Shaping a nanobody against excinuclease ABC subunit C

Target sequence: MYQTYLIFSASKDRYYIGSTSVGVHKRLARHNEGWTRSTKSGIPWVLKYTRTFEHKSDALKCENLIKRQKSRILLRS

Starting nanobody: QVQLVESGGGVVQTGDSLMLSCTVSGHLFRYFTVGWFRQTPRKQREFVAAIDHSGSSTIYGNSVKGRFTVSRDNAKNMVYLRMNSLKPEDTAVYFCAVYYAGLYLSSDEEYYVYWGQGTQVTVSS

Predicted complex (target, then binder):
């Protein structure tokens, strides 16, 4: 099973979007332990959205859709 | 790096009360959902109770609802499980476990990322 997830850092005022097969809560713990370079500076991260898919390709499509929506939101704010 | 230590287990009699404690290391404790689970040698691990990061929301397993109360003290990095009206069926190793809080509380052990070593509770008839 594959999860697409959206996490937020209040200290950086920034979202991060990803997908995982190891479980979103395990992946979030790794972000908050500082193992991911791109998210390390924004610890702690909190989960805002997740969705589970049977197929990796659907999780990636969902991730890309969220990235397009995130860009529109950032332009308006 | 996150360490959980349970304490307060022991041998008690049917009808007694007991309070378990869980100490969670680290400065990010206030971001964790905390759950209690229990295990006997013959059965799958059973969900007991969970409490959200603020302490404002709790859920309980059906077999313990009305008898057990979970609470937390974020200033002390501690979670408590108060167990009243204990029965022989409550005999188990009790574990605390945590995951980084998000959308809602879960009784699914697959959500829980960090686990304690457990403390034995034995209820004599």
């Amino acid at each position: 099973m594959y999860q697409t997830y959206l996490i937020f850092s209040a200290s950086k005022d920034r979202y991060y979007i990803g997908s995982t097969s190891v479980g979103v809560h395990k992946r979030l713990a790794r972000h908050n332990e500082g193992w991911t370079r791109s998210t390390k500076s924004g610890i702690p991260w909190v989960l805002k959205y997740t969705r589970t898919f049977e197929h990796k390709s659907d999780a990636l499509k969902c991730e890309n859709l969220i990235k397009r929506q995130k860009s529109r939101i950032l332009l308006r704010s | 790096q996150v360490q959980l230590v349970e304490s307060g287990g022991g041998v008690v009699q049917t009808g007694d009360s007991l309070m378990l404690s869980c100490t969670v290391s680290g400065h990010l404790f206030r971001y964790f959902t905390v759950g209690w689970f229990r295990q006997t040698p013959r059965k799958q691990r059973e969900f007991v109770a969970a409490i959200d990061h603020s302490g404002s929301s709790t859920i309980y397993g059906n077999s313990v609802k009305g008898r057990f109360t979970v609470s937390r003290d974020n200033a002390k990095n501690m979670v408590y499980l108060r167990m009243n009206s204990l029965k022989p069926e409550d005999t188990a190793v009790y574990f605390c476990a945590v995951y980084y809080a998000g959308l809602y509380l879960s009784s699914d052990e697959e959500y829980y990322v960090y686990w304690g070593q457990g403390t034995q509770v034995t209820v004599s008839s």

The target comes from excinuclease ABC subunit C of Balneolaceae and may be a single domain of that protein. The site includes a helical stretch from Val24 to Glu33, a loop carrying Pro44 and Trp45, and strand residues from Val46 to Thr50. The starting binder meets the loop with CDR1, and the helix and strand with CDR3. Residues are numbered sequentially along each chain, without an antibody numbering scheme.

All structures and binding outcomes here are computed predictions, not measurements. Each mutant is compared with the reference, the best design up to that point, which is initially the starting nanobody.

Problem: The binder's Tyr100, in CDR3, rests on Leu28, Ala29 and Asn32 of the target helix. Predict the consequence of Y100W for target engagement.

Solution: Probably stronger engagement. Trp100 covers the same three residues, while contact with target Ala29 passes from the binder's Tyr114 to its Val113. The larger indole ring may cover this partly nonpolar helix face more fully. Y100W joins the reference.

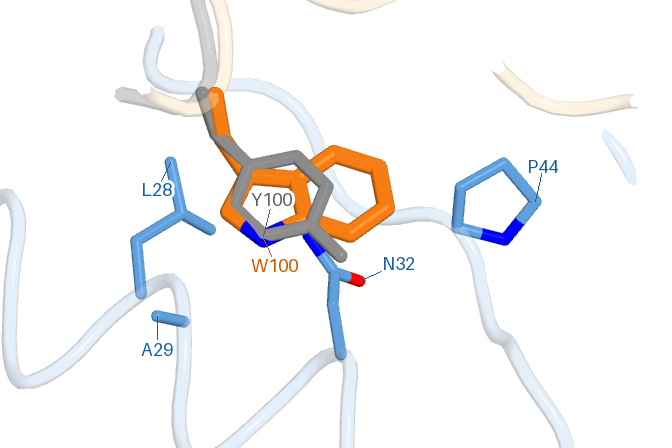
Y100W beside target Leu28, Ala29, Asn32 and Pro44, with the old side chain gray, the new one orange and target residues blue. In every panel, a dashed line is a polar contact in that particular model; the text counts only contacts that most of the models share.

Problem: In CDR1, the binder's Tyr31 lies against target Pro44. Quick sanity check on Y31I: predicted gain, loss, or wash?

Solution: A large predicted loss. The mutant has no reliable placement on the target. Aromatic rings stack well on proline, and a branched isoleucine probably cannot replace that flat surface. Tyr31 stays.

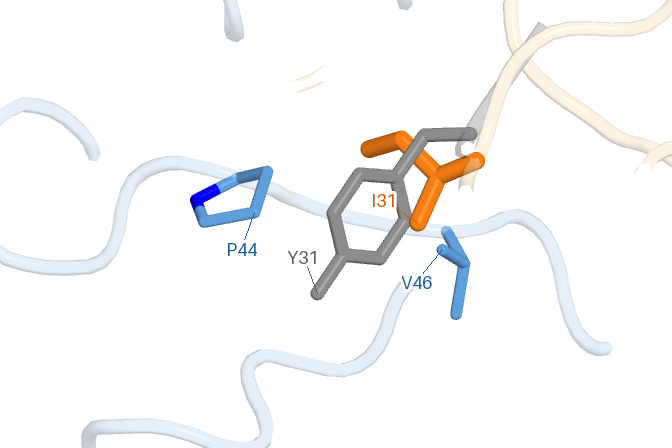
Y31I with target Pro44 and Val46.

Problem: The binder's Trp100 covers target Leu28, Ala29 and Asn32. Would W100T tighten or loosen the predicted grip on the target?

Solution: Loosen it greatly, and no dependable complex emerges. Threonine is probably too short to span a patch that either tyrosine or tryptophan can cover. Trp100 stays.

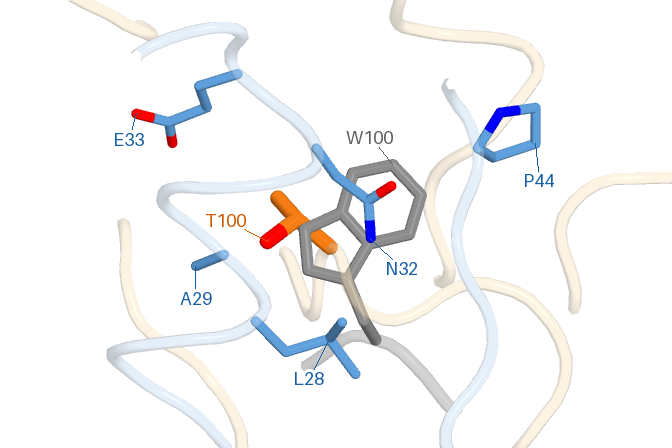
W100T with target Leu28, Ala29, Asn32, Glu33 and Pro44.

Problem: The binder's Thr33, in CDR1, makes no lasting contact with the target. Estimate whether T33V improves, impairs, or maintains binding.

Solution: Likely maintains. Val33 also stays clear of the target, so trading a hydroxyl for a methyl group seems to matter little here. The reference keeps Thr33.

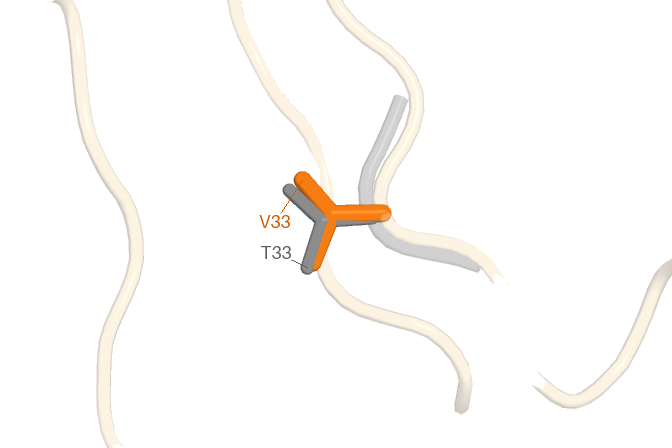
T33V, with no target residue near enough to be drawn.

Problem: The binder's Ala101, in CDR3, only grazes target Leu28 and Leu47. Would A101L be a gain or a loss for predicted binding?

Solution: Neither one. Leu101 leans on target Val46 and forms a backbone-to-backbone hydrogen bond with Leu47, yet these contacts bring no clear benefit. Such a bond does not require a leucine side chain, and the position may simply tolerate extra bulk. Ala101 stays.

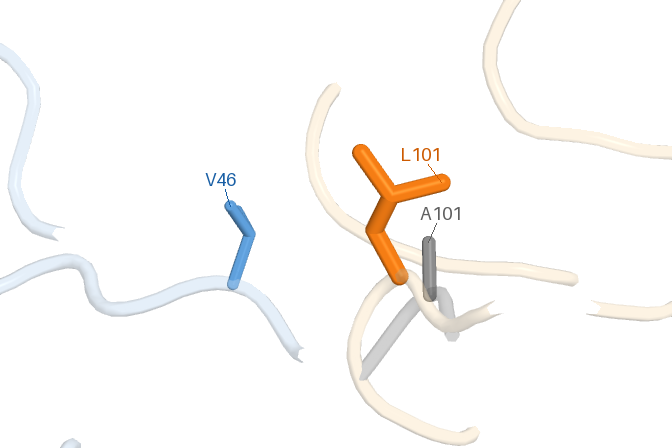
A101L with target Val46.

Problem: The binder's Tyr99, in CDR3, sits against target His25. Is Y99W expected to be harmful or helpful?

Solution: Very harmful, apparently, as the binder's position becomes uncertain. The swap that suits position 100 does not transfer to its neighbor. The space beside His25 may fit a tyrosine ring too closely to accept the wider indole. Tyr99 stays.

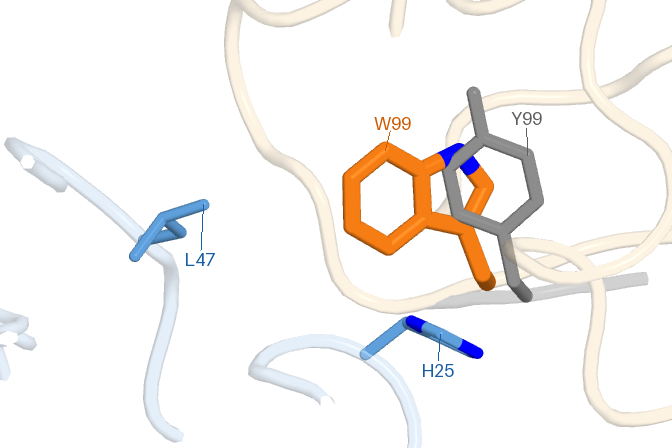
Y99W with target His25 and Leu47.

Problem: The binder's Tyr114, in CDR3, touches target Glu33 and hydrogen-bonds to it. Predict the consequence of Y114F for target engagement.

Solution: Probably much weaker engagement, with no trustworthy bound arrangement. Phenylalanine keeps the ring and lacks only the hydroxyl, which points to the hydrogen bond with Glu33 as an important anchor. Tyr114 stays.

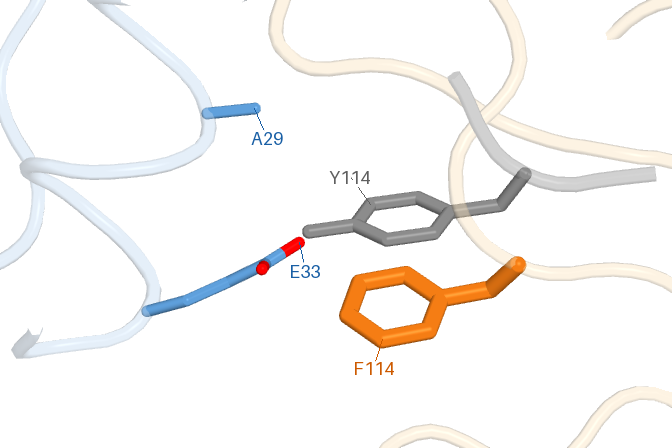
Y114F with target Ala29 and Glu33.

Problem: The binder's Gly102, in CDR3, just brushes target Leu47. Quick sanity check on G102F: predicted gain, loss, or wash?

Solution: A heavy predicted loss, and the mutant cannot be placed with confidence. A nearby leucine might seem to invite a hydrophobic partner, but there is probably no room for a phenyl ring where the loop passes the strand. Gly102 stays.

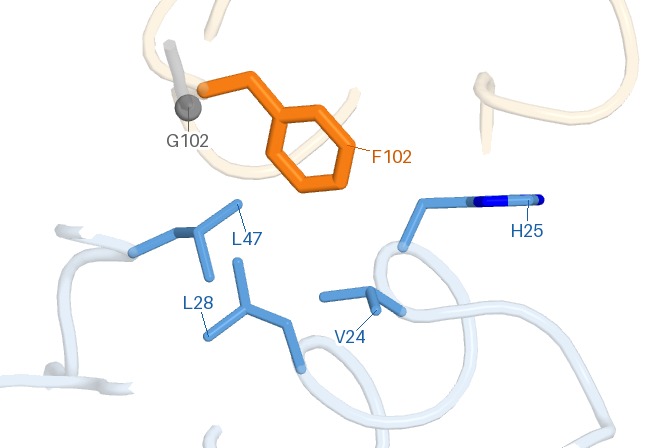
G102F with target Val24, His25, Leu28 and Leu47.

Problem: The binder's Tyr114 has its ring and hydroxyl at target Glu33. Would Y114W tighten or loosen the predicted grip?

Solution: Loosen it sharply, leaving no convincing complex. Tryptophan can donate a hydrogen bond, but its ring NH sits in a different place from the tyrosine hydroxyl and may not reach the carboxylate. Tyr114 is retained.

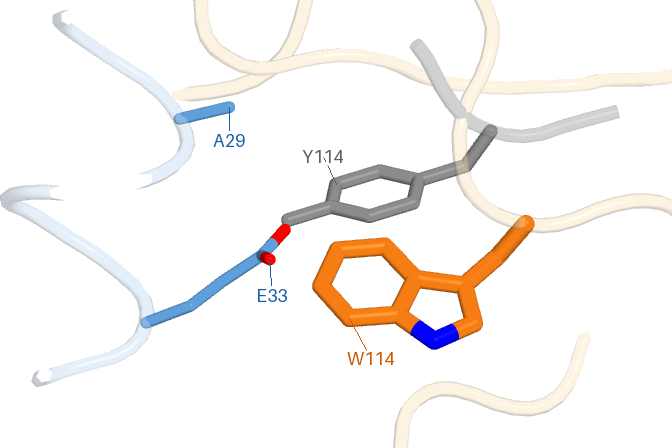
Y114W with target Ala29 and Glu33.

Problem: The binder's Tyr111, in CDR3, also leans on target His25. Estimate whether Y111T improves, impairs, or maintains binding.

Solution: Likely improves. Thr111 still touches His25, so the contacts alone do not explain the gain. A smaller side chain may ease crowding around a histidine that also meets the binder's Tyr99 and Val113. The reference now carries Y100W+Y111T.

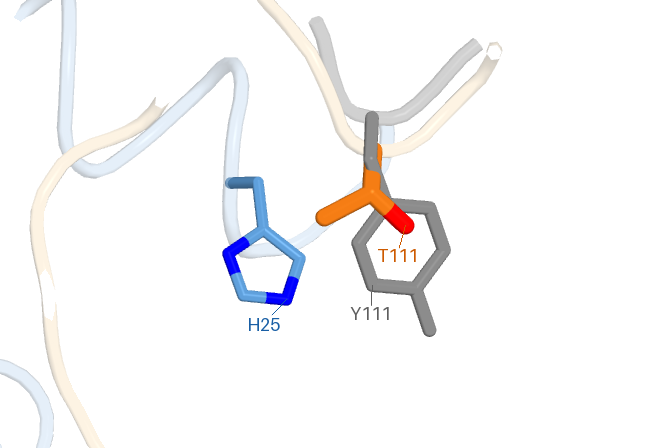
Y111T with target His25.

Problem: With Thr111 in place, the binder's Trp100 still lies across target Leu28, Ala29 and Asn32. Would W100Y be a gain or a loss for predicted binding?

Solution: A loss. Tyr100 reaches the same three residues and the binder's Tyr114 regains contact with Ala29, but this does not compensate. Tryptophan is favored with either residue at 111, which supports the idea that a broad ring suits this patch. Trp100 stays.

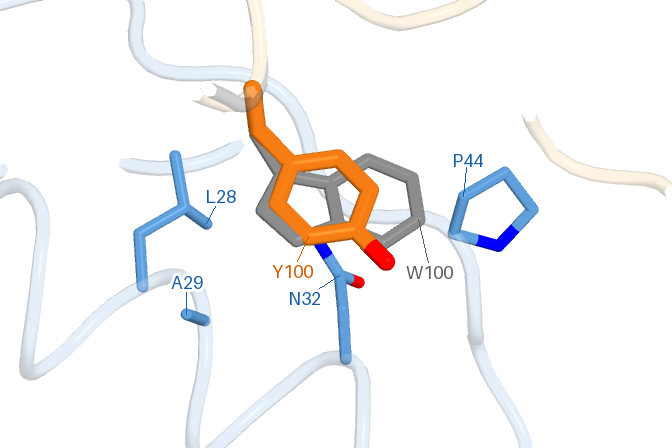
W100Y with target Leu28, Ala29, Asn32 and Pro44.

Problem: The binder's Tyr99 sets its ring against target His25. Is Y99A expected to be harmful or helpful?

Solution: Severely harmful, apparently, with no credible binding position. Alanine removes the ring, which may both support His25 and brace CDR3. Since tryptophan also fares badly, this position seems to need something close to tyrosine's size and shape. Tyr99 remains.

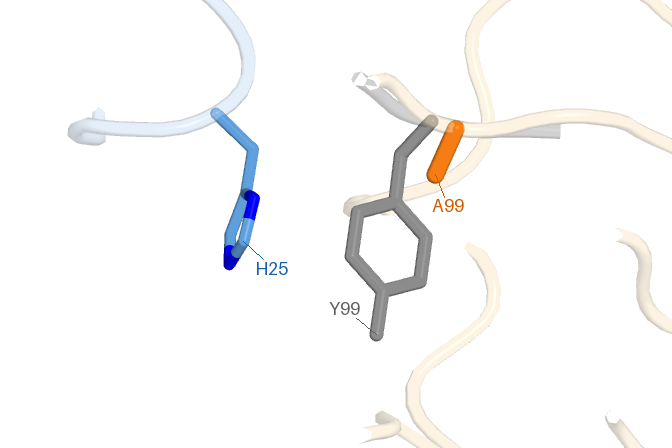
Y99A with target His25.

Problem: The binder's Tyr114 hydrogen-bonds to the acidic side chain of target Glu33. Predict the consequence of Y114K for target engagement.

Solution: Probably weaker engagement, though the drop is milder than with phenylalanine or tryptophan. Lys114 forms a salt bridge with Glu33 but loses the packing that the ring provides. A flexible, charged chain seems to be only a partial substitute for a rigid ring with a polar tip. Tyr114 stays.

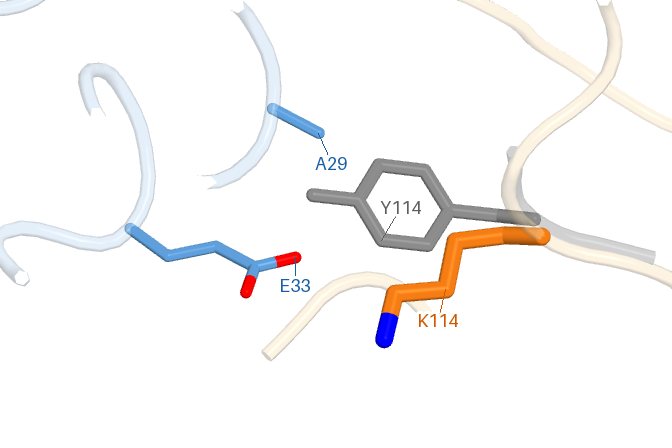
Y114K with target Ala29 and Glu33.

Problem: The binder's Tyr114 offers target Glu33 both packing and a hydrogen bond. Quick sanity check on Y114I: predicted gain, loss, or wash?

Solution: A large predicted loss, with the binder's placement left in doubt. Isoleucine has nothing to donate to a carboxylate. Of the residues tried here, only tyrosine and lysine give a well-defined complex, plausibly because both extend a polar group far enough to meet Glu33. Tyr114 is kept.

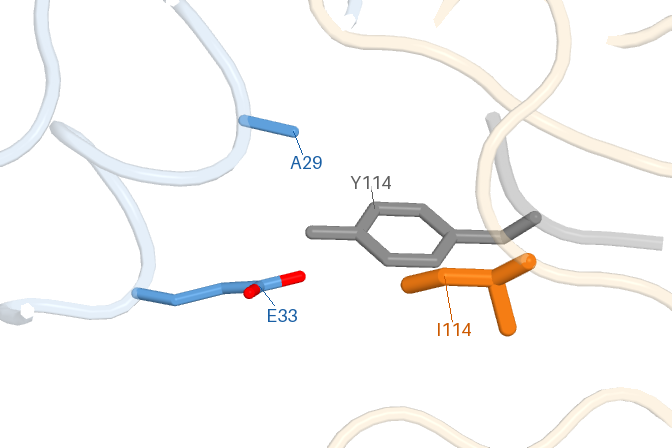
Y114I with target Ala29 and Glu33.

Problem: In the current reference, the binder's Leu103, in CDR3, lies along Leu47, Lys48 and Tyr49 of the target strand. Would L103P tighten or loosen the predicted grip?

Solution: Tighten it. Pro103 keeps Leu47 and Lys48 and gives up Tyr49, so wider contact is not the explanation. Proline restricts the backbone and may hold the loop in a shape that suits the strand. The reference becomes Y100W+L103P+Y111T.

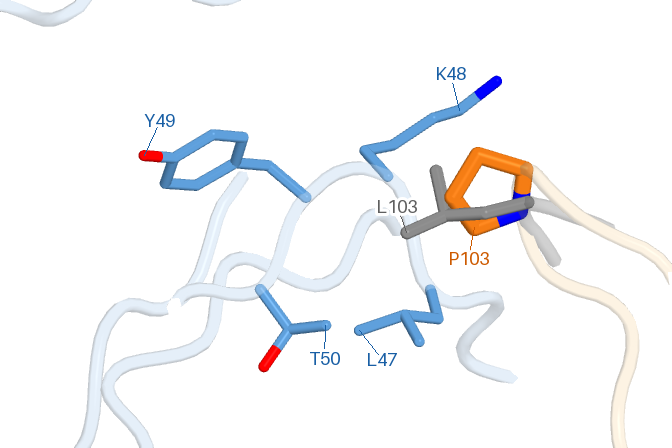
L103P with target Leu47, Lys48, Tyr49 and Thr50.

Problem: The binder's Gly102, now next to Pro103, makes only glancing contact with target Leu47. Estimate whether G102S improves, impairs, or maintains binding.

Solution: Likely improves. Ser102 settles against Leu47, while the binder's Ala101 gains contact with target Val46 and its Tyr104 with Leu47. Serine may fill a gap too small for phenylalanine and steady the neighboring residues, although it is tested only with Pro103 and Thr111 present. G102S joins the reference.

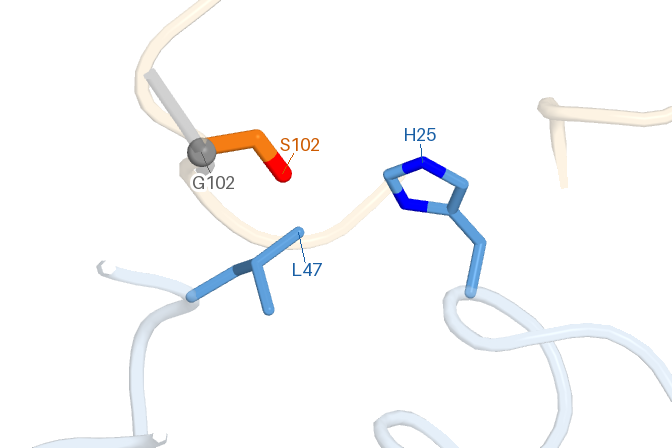
G102S with target His25 and Leu47.

The best design overall is Y100W+G102S+L103P+Y111T. It is predicted to bind far better than the starting nanobody, and its modelled interface is confident.

Final nanobody: QVQLVESGGGVVQTGDSLMLSCTVSGHLFRYFTVGWFRQTPRKQREFVAAIDHSGSSTIYGNSVKGRFTVSRDNAKNMVYLRMNSLKPEDTAVYFCAVYWASPYLSSDEETYVYWGQGTQVTVSS

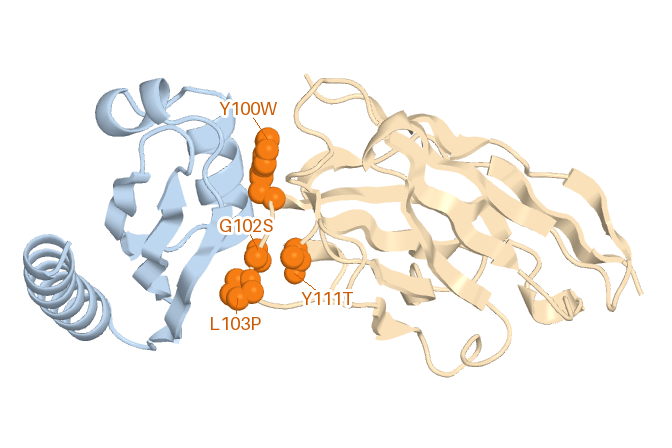
The whole final complex, with the target pale blue, the binder pale orange and side chains that differ from the start as orange spheres.

On the target helix, the predictions favor a broad aromatic at binder position 100 over Leu28, Ala29 and Asn32, with tryptophan ahead of tyrosine. They favor tyrosine at 114 for its hydrogen bond to Glu33. Target His25 suits tyrosine at 99 and the smaller threonine at 111. In the final model it also meets the binder's Val113 and hydrogen-bonds with its Tyr104, while binder Glu110 forms a salt bridge with target Lys26, though these three binder positions are untested.

Along the target strand, the predictions favor compact residues. The binder's Ala101 touches Val46 and makes a backbone hydrogen bond to Leu47, Ser102 rests on Leu47, and Pro103 covers Leu47 and Lys48. At the target loop, Pro44 is met by the binder's Leu28 and Tyr31, and the ring at 31 appears worth keeping.

The predictions argue against shrinking positions 99 or 100, widening 99, putting a bulky ring at 102, trading Tyr31 for isoleucine, or replacing Tyr114, even with a residue that forms a salt bridge. Valine at 33 and leucine at 101 are tolerated but offer no predicted advantage.